# Reading a nanobody interface with a DUF1801 protein

The starting design is a 113-residue nanobody that rests all three of its binding loops, the CDRs, against a DUF1801 domain-containing protein from Pseudomonadota. The structures and outcomes described here are computed predictions, plausible but untested by experiment.

Target sequence: MTAPGVDALLRSVADGKLRQDCYFLVKLMQNVVGEPARVCGDSVLGFGSRPGRAAGAEGDFRLGFAPRRNEITLYLGGGLEGLETIVARLGKYRAGKACLHLKGLDGINPTVLQQLLVEANARARAG

Starting nanobody: QVQLQESGGGLVQAGGSLRLSCAASGNTSFIYMMGWYRQAPGKEREFVAAIDLLGTTDYADSVKGRFTISRDNAKNTVYLQMNSLKPEDTAVYYCASNRGRYWGQGTQVTVSS

Predicted structure:
Amino acid sequence: MTAPGVDALLRSVADGKLRQDCYFLVKLMQNVVGEPARVCGDSVLGFGSRPGRAAGAEGDFRLGFAPRRNEITLYLGGGLEGLETIVARLGKYRAGKACLHLKGLDGINPTVLQQLLVEANARARAG
Amino acid sequence: QVQLQESGGGLVQAGGSLRLSCAASGNTSFIYMMGWYRQAPGKEREFVAAIDLLGTTDYADSVKGRFTISRDNAKNTVYLQMNSLKPEDTAVYYCASNRGRYWGQGTQVTVSS
């Protein structure tokens, strides 16, 4: 189920291939977290909530992503610590401080992506 | 690195059925979605149906209720069951992965009136 603000954000992605990747990523994150997407901050689609975070604040969610003009930024609520082995098998990405930048999903192994999201969600729930 | 092989095309009378198959081989580890597109002479290639690794399906409006996409994960194969075929369904049908990252060679479907 997609809230109106979520659908509006996804439909605003001009590149059709990137938009389709984003729709799949919404389904995947919802499947992993067990909760629907919501808009967090200006342009982040977030899933779940973390202990001790203000509702709706940036970083409130356990998993999230932001569609950008030419890439997708993945946000893992617990950061990348402890996930290095899984991330190393992900495919093509550029790592940030607590995020991963993807040029869409074409260069990404979706089974490894699912594994990463499952583990990241579990870590974010614990703390 | 991915090879897609279609089969099952042919000539069929209007109202009839065909079942297309697409087997994926090679480096299939990057496939999160498989689907079918079609191209009639003089027209642009158009989306028909897709299924993703979560089992979610999507269909063009023109084929909803008549076509069914399914997947056999053990065989890395997707199927398109085409029922109640119309002359307008005549086209070359292409298997595609990840919205057209990789394409098969196509299989001709001809529906006679």
């Amino acid at each position: 189920m997609t809230a109106p603000g979520v659908d509006a954000l996804l439909r605003s992605v001009a590149d059709g291939k990137l938009r389709q990747d984003c729709y799949f990523l919404v389904k995947l994150m919802q499947n992993v977290v067990g909760e629907p997407a919501r808009v967090c901050g200006d342009s982040v689609l977030g899933f779940g909530s973390r202990p001790g975070r203000a509702a709706g604040a940036e970083g409130d969610f356990r998993l999230g992503f932001a569609p950008r003009r030419n890439e997708i930024t993945l946000y893992l609520g617990g950061g990348l610590e402890g996930l290095e082995t899984i991330v190393a098998r992900l495919g093509k990405y550029r790592a940030g401080k607590a995020c991963l930048h993807l040029k869409g999903l074409d260069g990404i192994n979706p089974t490894v992506l699912q594994q990463l999201l499952v583990e990241a969600n579990a870590r974010a729930r614990a703390g | 690195q991915v090879q897609l092989q279609e089969s099952g095309g042919g000539l069929v009378q209007a109202g009839g059925s065909l079942r297309l198959s697409c087997a994926a081989s090679g480096n299939t580890s990057f496939i999160y979605m498989m689907g079918w597109y079609r191209q009639a002479p003089g027209k642009e290639r158009e989306f028909v149906a897709a299924i993703d690794l979560l089992g979610t399906t999507d269909y063009a409006d023109s084929v909803k209720g008549r076509f069914t996409i399914s997947r056999d994960n053990a065989k890395n194969t997707v199927y398109l069951q085409m029922n109640s075929l119309k002359p307008e369904d005549t086209a070359v049908y292409y298997c595609a992965s990840n919205r057209g990252r990789y394409w098969g060679q196509g299989t001709q479907v001809t529906v006679s009136s």

Numbering is sequential along each chain, with no antibody scheme. In CDR1, F30 lies along the target loop G107, I108 and N109, while Y32 hydrogen-bonds to target D21 and touches F24, L105 and P110. In CDR2, D52, L53 and L54 gather around target F24, and D52 forms a salt bridge with target K27. In CDR3, R99 hydrogen-bonds to target Q20, and R101 rests against target D106.

Each step changes the nanobody and is compared with the baseline, the best design so far.

## Around CDR1

Q: What does F30N+N98D do in step 1?

A: The modelled interface deteriorates sharply, and the pair is dropped. The variant cannot be placed reliably on the target. Asparagine removes the ring that lay along target G107 to N109, while aspartate puts a negative charge in CDR3 near target D106. Either could be responsible.

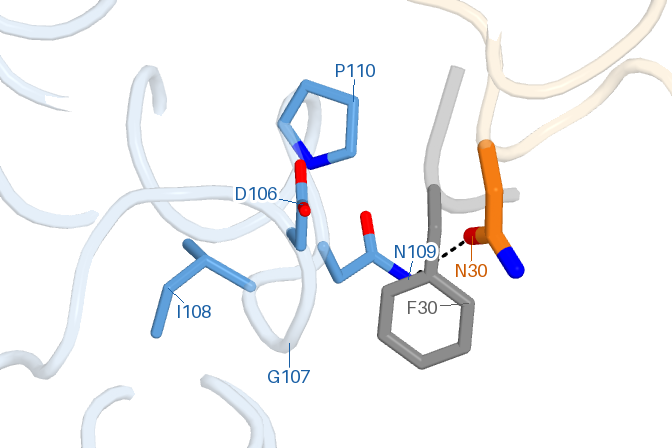
F30N beside target D106 to P110, with the old side chain gray, the new one orange and target residues blue. Only one of the repeated predictions is pictured each time, with dashes for its possible hydrogen bonds; only those that persist from model to model count as bonds in the text.

Q: How does F30M fare in step 2?

A: It is expected to hurt, so F30 stays. No dependable binding position emerges. Methionine is hydrophobic but flexible, and it may be a poor substitute for a flat, rigid ring against the target loop.

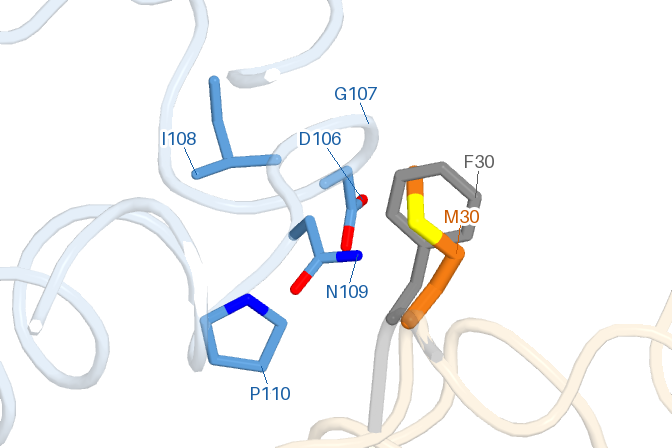
F30M beside target D106 to P110.

Q: Step 3 tries M33Y, also in CDR1. What follows?

A: The modelled interface improves, and M33Y enters the baseline. Methionine had no consistent contact, whereas tyrosine rests on target Q20 and hydrogen-bonds to D21. A ring tipped with a hydroxyl seems to suit this polar patch of helix.

Other binder residues adjust. Y32 trades its hydrogen bond to target D21 for one to the backbone of I108, and R99 reaches target K17. D52 loses its salt bridge, and R101 eases away from target D106.

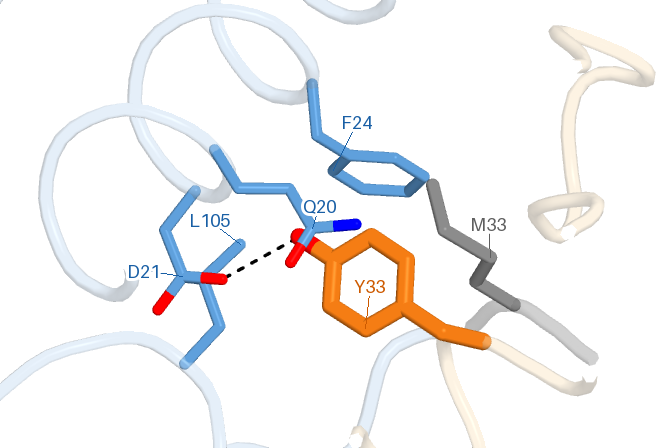
M33Y with target Q20, D21, F24 and L105.

## Across the three loops

Q: What comes of L53W+R101K in step 4?

A: The pair is expected to help, and both changes are carried forward. In CDR2, W53 keeps leucine's contacts with target F24 and P110 and extends to T111 and Q114. Binder D52 regains its salt bridge with target K27. K101, like the arginine before it, only grazes target D106. The broader ring is a plausible source of the gain, but neither change is tested alone.

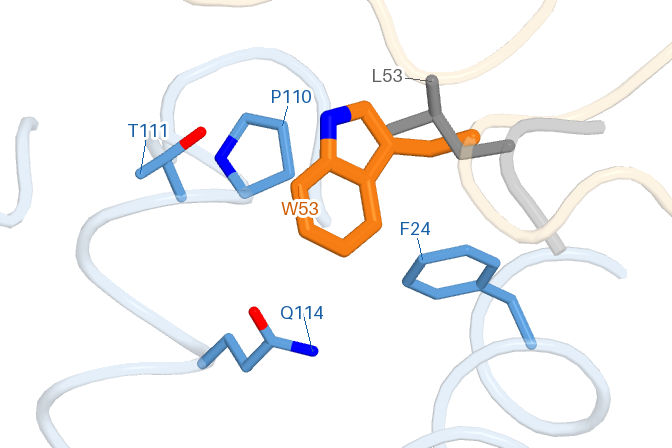
L53W with target F24, P110, T111 and Q114.

Q: How does the interface respond to S29N+R99Q in step 5?

A: It deteriorates greatly in the model, so the baseline stands. In that baseline, R99 forms salt bridges with target D21 and D106. Glutamine still touches target K17 and hydrogen-bonds to Q20, but being neutral, it loses the bridges. Binder position 29 skims target N109 and P110 either way. The lost charge is the likelier cause, though this step does not isolate it.

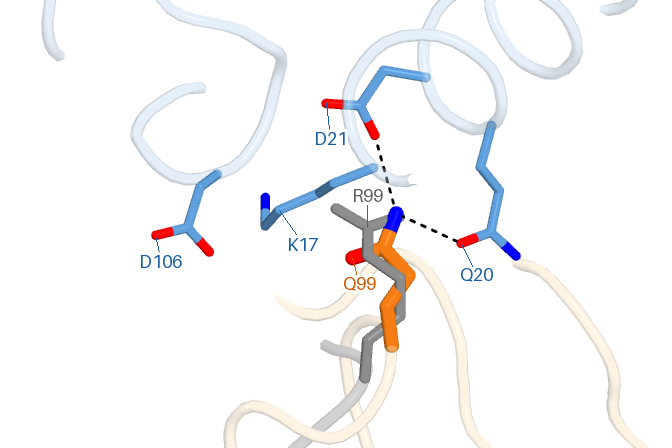
R99Q with target K17, Q20, D21 and D106.

Q: And F30V+R99K, in step 6?

A: This pair is expected to hurt badly and is set aside. The short valine only brushes the target loop that phenylalanine covered. K99 is still positive, yet retains only contact with target Q20, without the hydrogen bond or salt bridges. Binder K101 picks up a salt bridge to target D106, apparently too little to compensate.

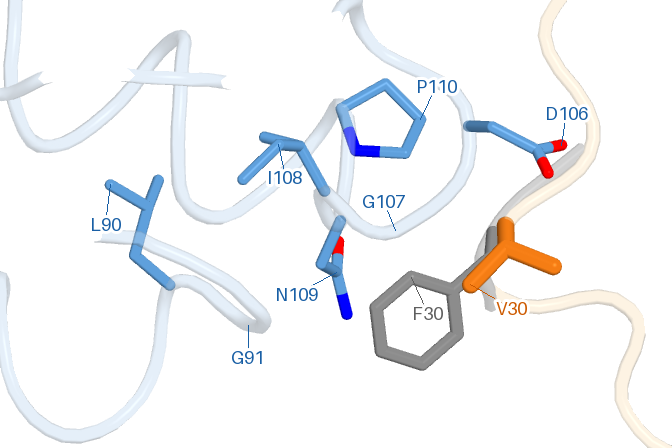
F30V with target L90, G91 and D106 to P110.

Q: Step 7 combines Y33W+R99A. What is the effect?

A: The modelled interface deteriorates severely, and neither change is kept. The nanobody has no reliable placement. Tryptophan lacks tyrosine's hydroxyl and alanine lacks arginine's charge and reach, so target D21 probably loses partners on both loops.

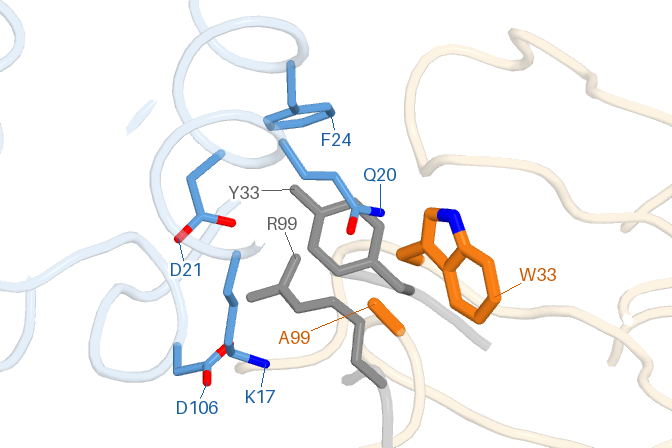
Y33W+R99A with target K17, Q20, D21, F24 and D106.

## The helix face at target F24 and K27

Q: What does T56I do to CDR2 in step 8?

A: It is expected to hurt, and T56 remains. Threonine hydrogen-bonds to target K27, whereas isoleucine can only lean against it. Losing a polar partner for the lysine may explain the cost.

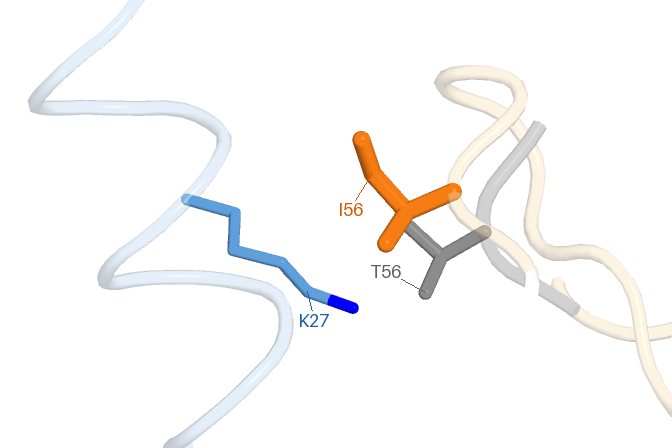
T56I beside target K27.

Q: What about L54P, in step 9?

A: The modelled interface deteriorates steeply, so leucine is retained. L54 nestles against target F24, K27 and L28, while the proline variant finds no trustworthy fit. Proline has less reach and restricts the backbone, so it could both uncover this patch and distort CDR2.

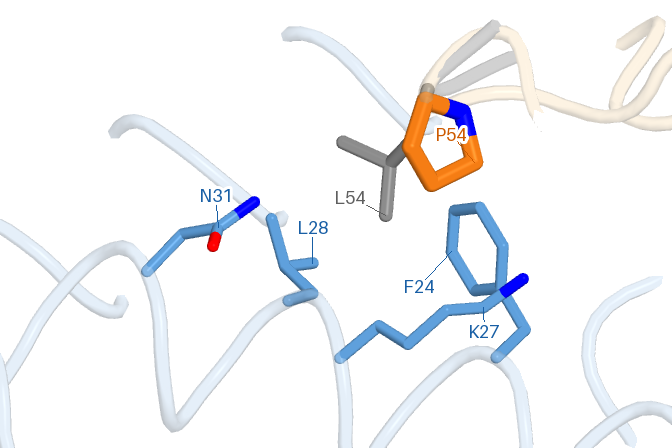
L54P overlaid on the baseline pose, with target F24, K27, L28 and N31.

Q: Step 10 makes Y32T in CDR1. How does it turn out?

A: The modelled interface improves, and T32 joins the baseline. Tyrosine touched target F24, L105, I108 and P110 and hydrogen-bonded to the I108 backbone. Threonine touches only F24.

Elsewhere, binder F30 reaches target G91, and R99 gains a hydrogen bond to the backbone of target K17 while giving up its packing against Q20. Binder D52 loses its salt bridge again. A smaller side chain may let neighbours settle better, but the contacts alone do not explain the gain.

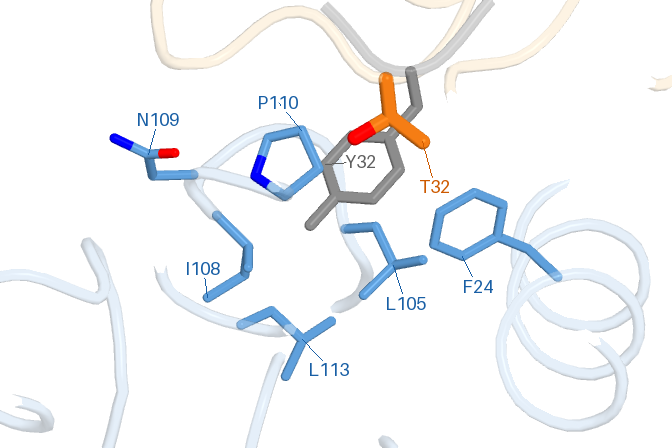
Y32T with target F24, L105, I108, N109, P110 and L113.

## Target D21 and the neighbouring loop

Q: What happens with S29A+Y33S in step 11?

A: The pair is expected to hurt greatly and is discarded. No convincing bound arrangement is found. S29 had only a glancing contact, whereas Y33 lay against target Q20 and hydrogen-bonded to its backbone and to D21. Serine's hydroxyl probably cannot reach as far, although S29A may share the blame.

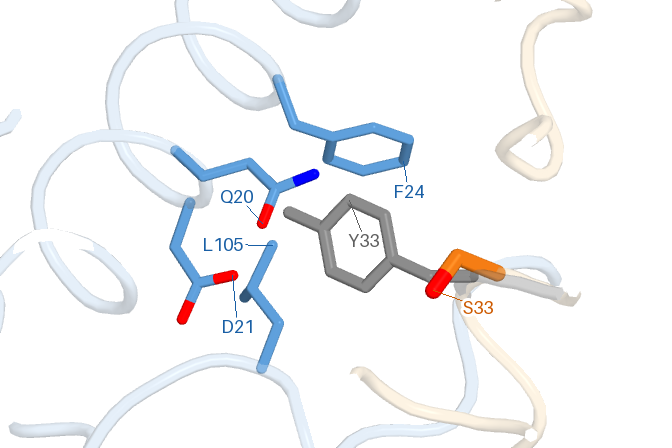
Y33S overlaid on the baseline pose, with target Q20, D21, F24 and L105.

Q: Where does R99V lead in step 12?

A: The modelled interface deteriorates sharply, and R99 stays. Arginine hydrogen-bonds to target Q20 and the K17 backbone, and pairs with the acidic D21 and D106. Valine's short, nonpolar side chain can do none of this, which may be why the variant's position is uncertain.

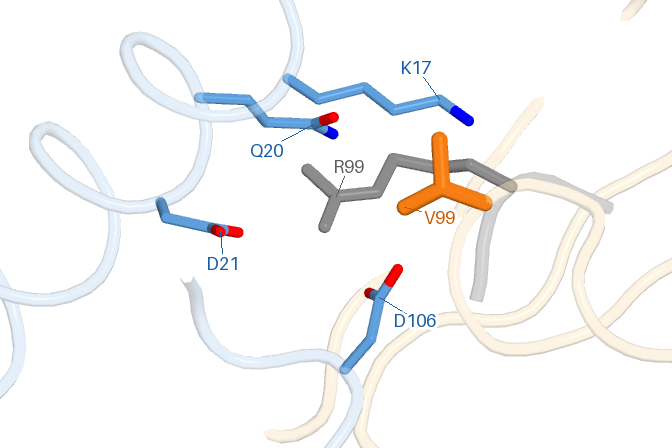
R99V overlaid on the baseline pose, with target K17, Q20, D21 and D106.

Q: How does F30L compare in step 13?

A: It is expected to hurt severely, leaving the baseline as it is. F30 spans target G91 and G107 to N109, while the leucine variant cannot be placed with confidence. As with methionine, hydrophobicity alone seems insufficient without the ring's shape.

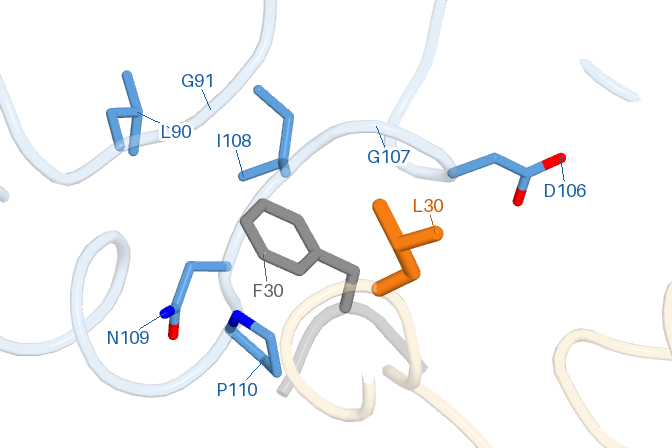
F30L with target L90, G91 and D106 to P110.

Q: Step 14 takes R99K alone. What is the result?

A: The modelled interface deteriorates greatly, and the change is dropped. Although the charge is preserved, no reliable complex emerges. Arginine's flat guanidinium group donates hydrogen bonds in several directions, and lysine's amine probably cannot serve target K17, Q20, D21 and D106 together.

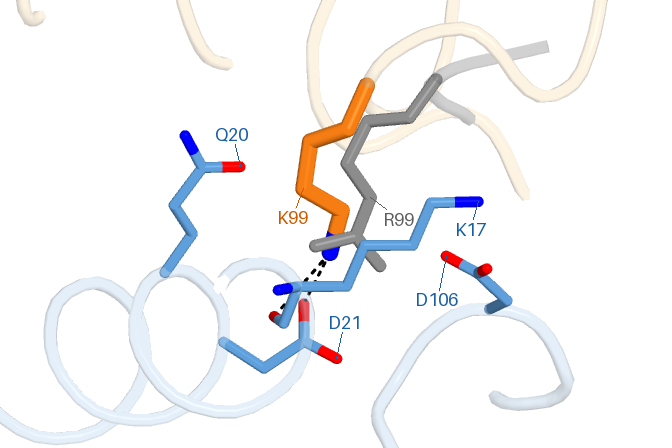
R99K with target K17, Q20, D21 and D106.

Q: What does T56Y+R99W bring in step 15?

A: It is expected to hurt badly, so neither change is adopted. How the variant would sit is unresolved. Tryptophan cannot replace arginine's salt bridges, and tyrosine might crowd target K27, against which T56 now simply rests. Their effects cannot be separated here.

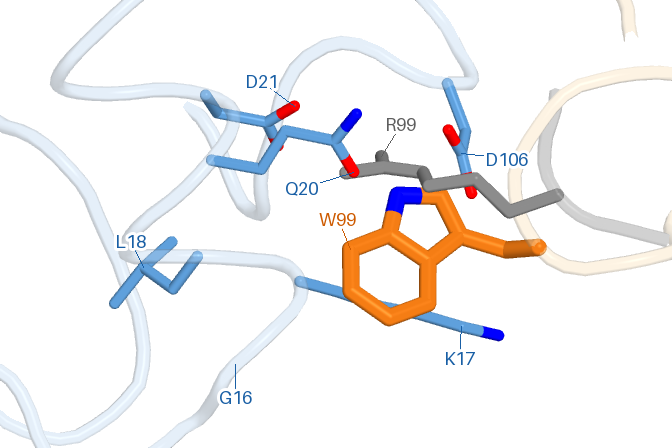
R99W overlaid on the baseline pose, with target G16, K17, L18, Q20, D21 and D106.

## The rim of the interface

Q: How does N98S play out in step 16?

A: The modelled interface deteriorates severely, and N98 is kept. The asparagine only grazes target D106, yet the serine variant has no dependable placement. The contacts do not explain this. Perhaps N98 shapes CDR3 so that R99 can reach its partners.

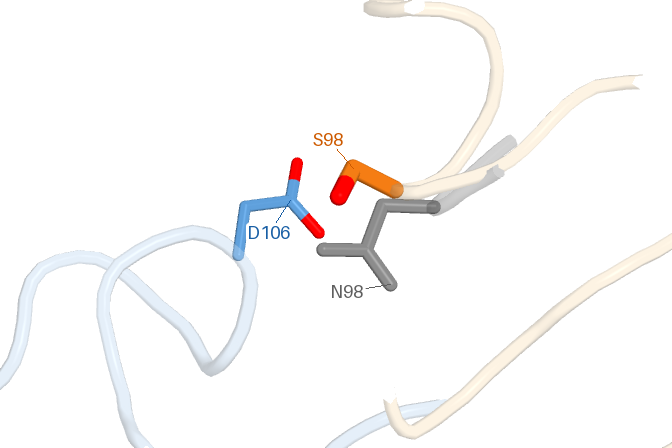
N98S overlaid on the baseline pose, beside target D106.

Q: What does S29N do by itself in step 17?

A: The modelled interface is essentially unchanged, and the baseline keeps S29. Serine skims target N109 and P110, and asparagine adds only a faint touch on I108. This supports R99Q as the cause of the loss in step 5, although the baseline has since changed.

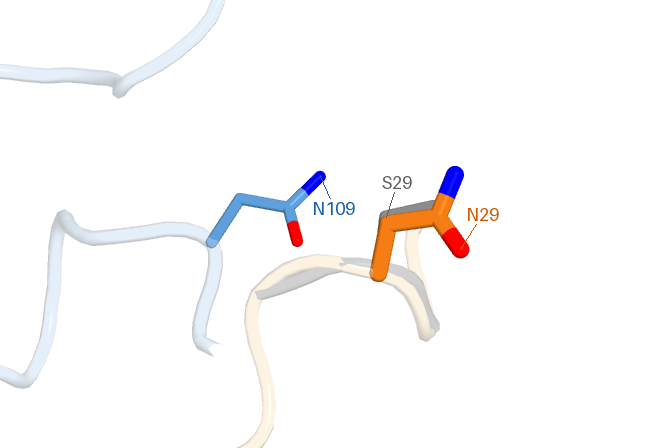
S29N beside target N109.

## The whole interface

The best design is the baseline from step 10, carrying Y32T+M33Y+L53W+R101K. Its modelled interface improves greatly on the starting one and is predicted with confidence.

Final nanobody: QVQLQESGGGLVQAGGSLRLSCAASGNTSFITYMGWYRQAPGKEREFVAAIDWLGTTDYADSVKGRFTISRDNAKNTVYLQMNSLKPEDTAVYYCASNRGKYWGQGTQVTVSS

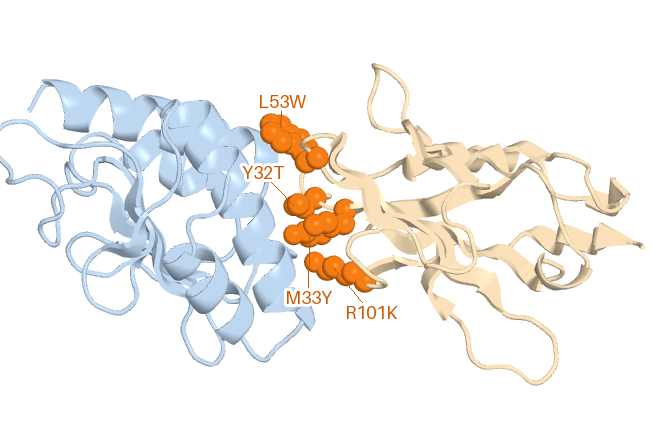
The final complex, with the target pale blue, the binder pale orange and side chains that differ from the start as orange spheres.

At the target's polar patch, the predictions favor arginine at binder position 99, linking target K17, Q20, D21 and D106, and tyrosine at 33, hydrogen-bonding to target Q20 and D21. Along the target loop from G107 to N109, they favor the flat ring of phenylalanine at binder position 30.

Around target F24, they favor leucine at binder position 54 and the smaller threonine over tyrosine at 32. Tryptophan at 53 extends the contact to target T111 and Q114, though its benefit is seen only together with R101K. At the edges, binder T56 and N98 are worth keeping, while position 29 accepts serine or asparagine.

The predictions argue against replacing binder R99, even with lysine, and against nonaromatic residues at 30, proline at 54, isoleucine at 56 and serine at 98.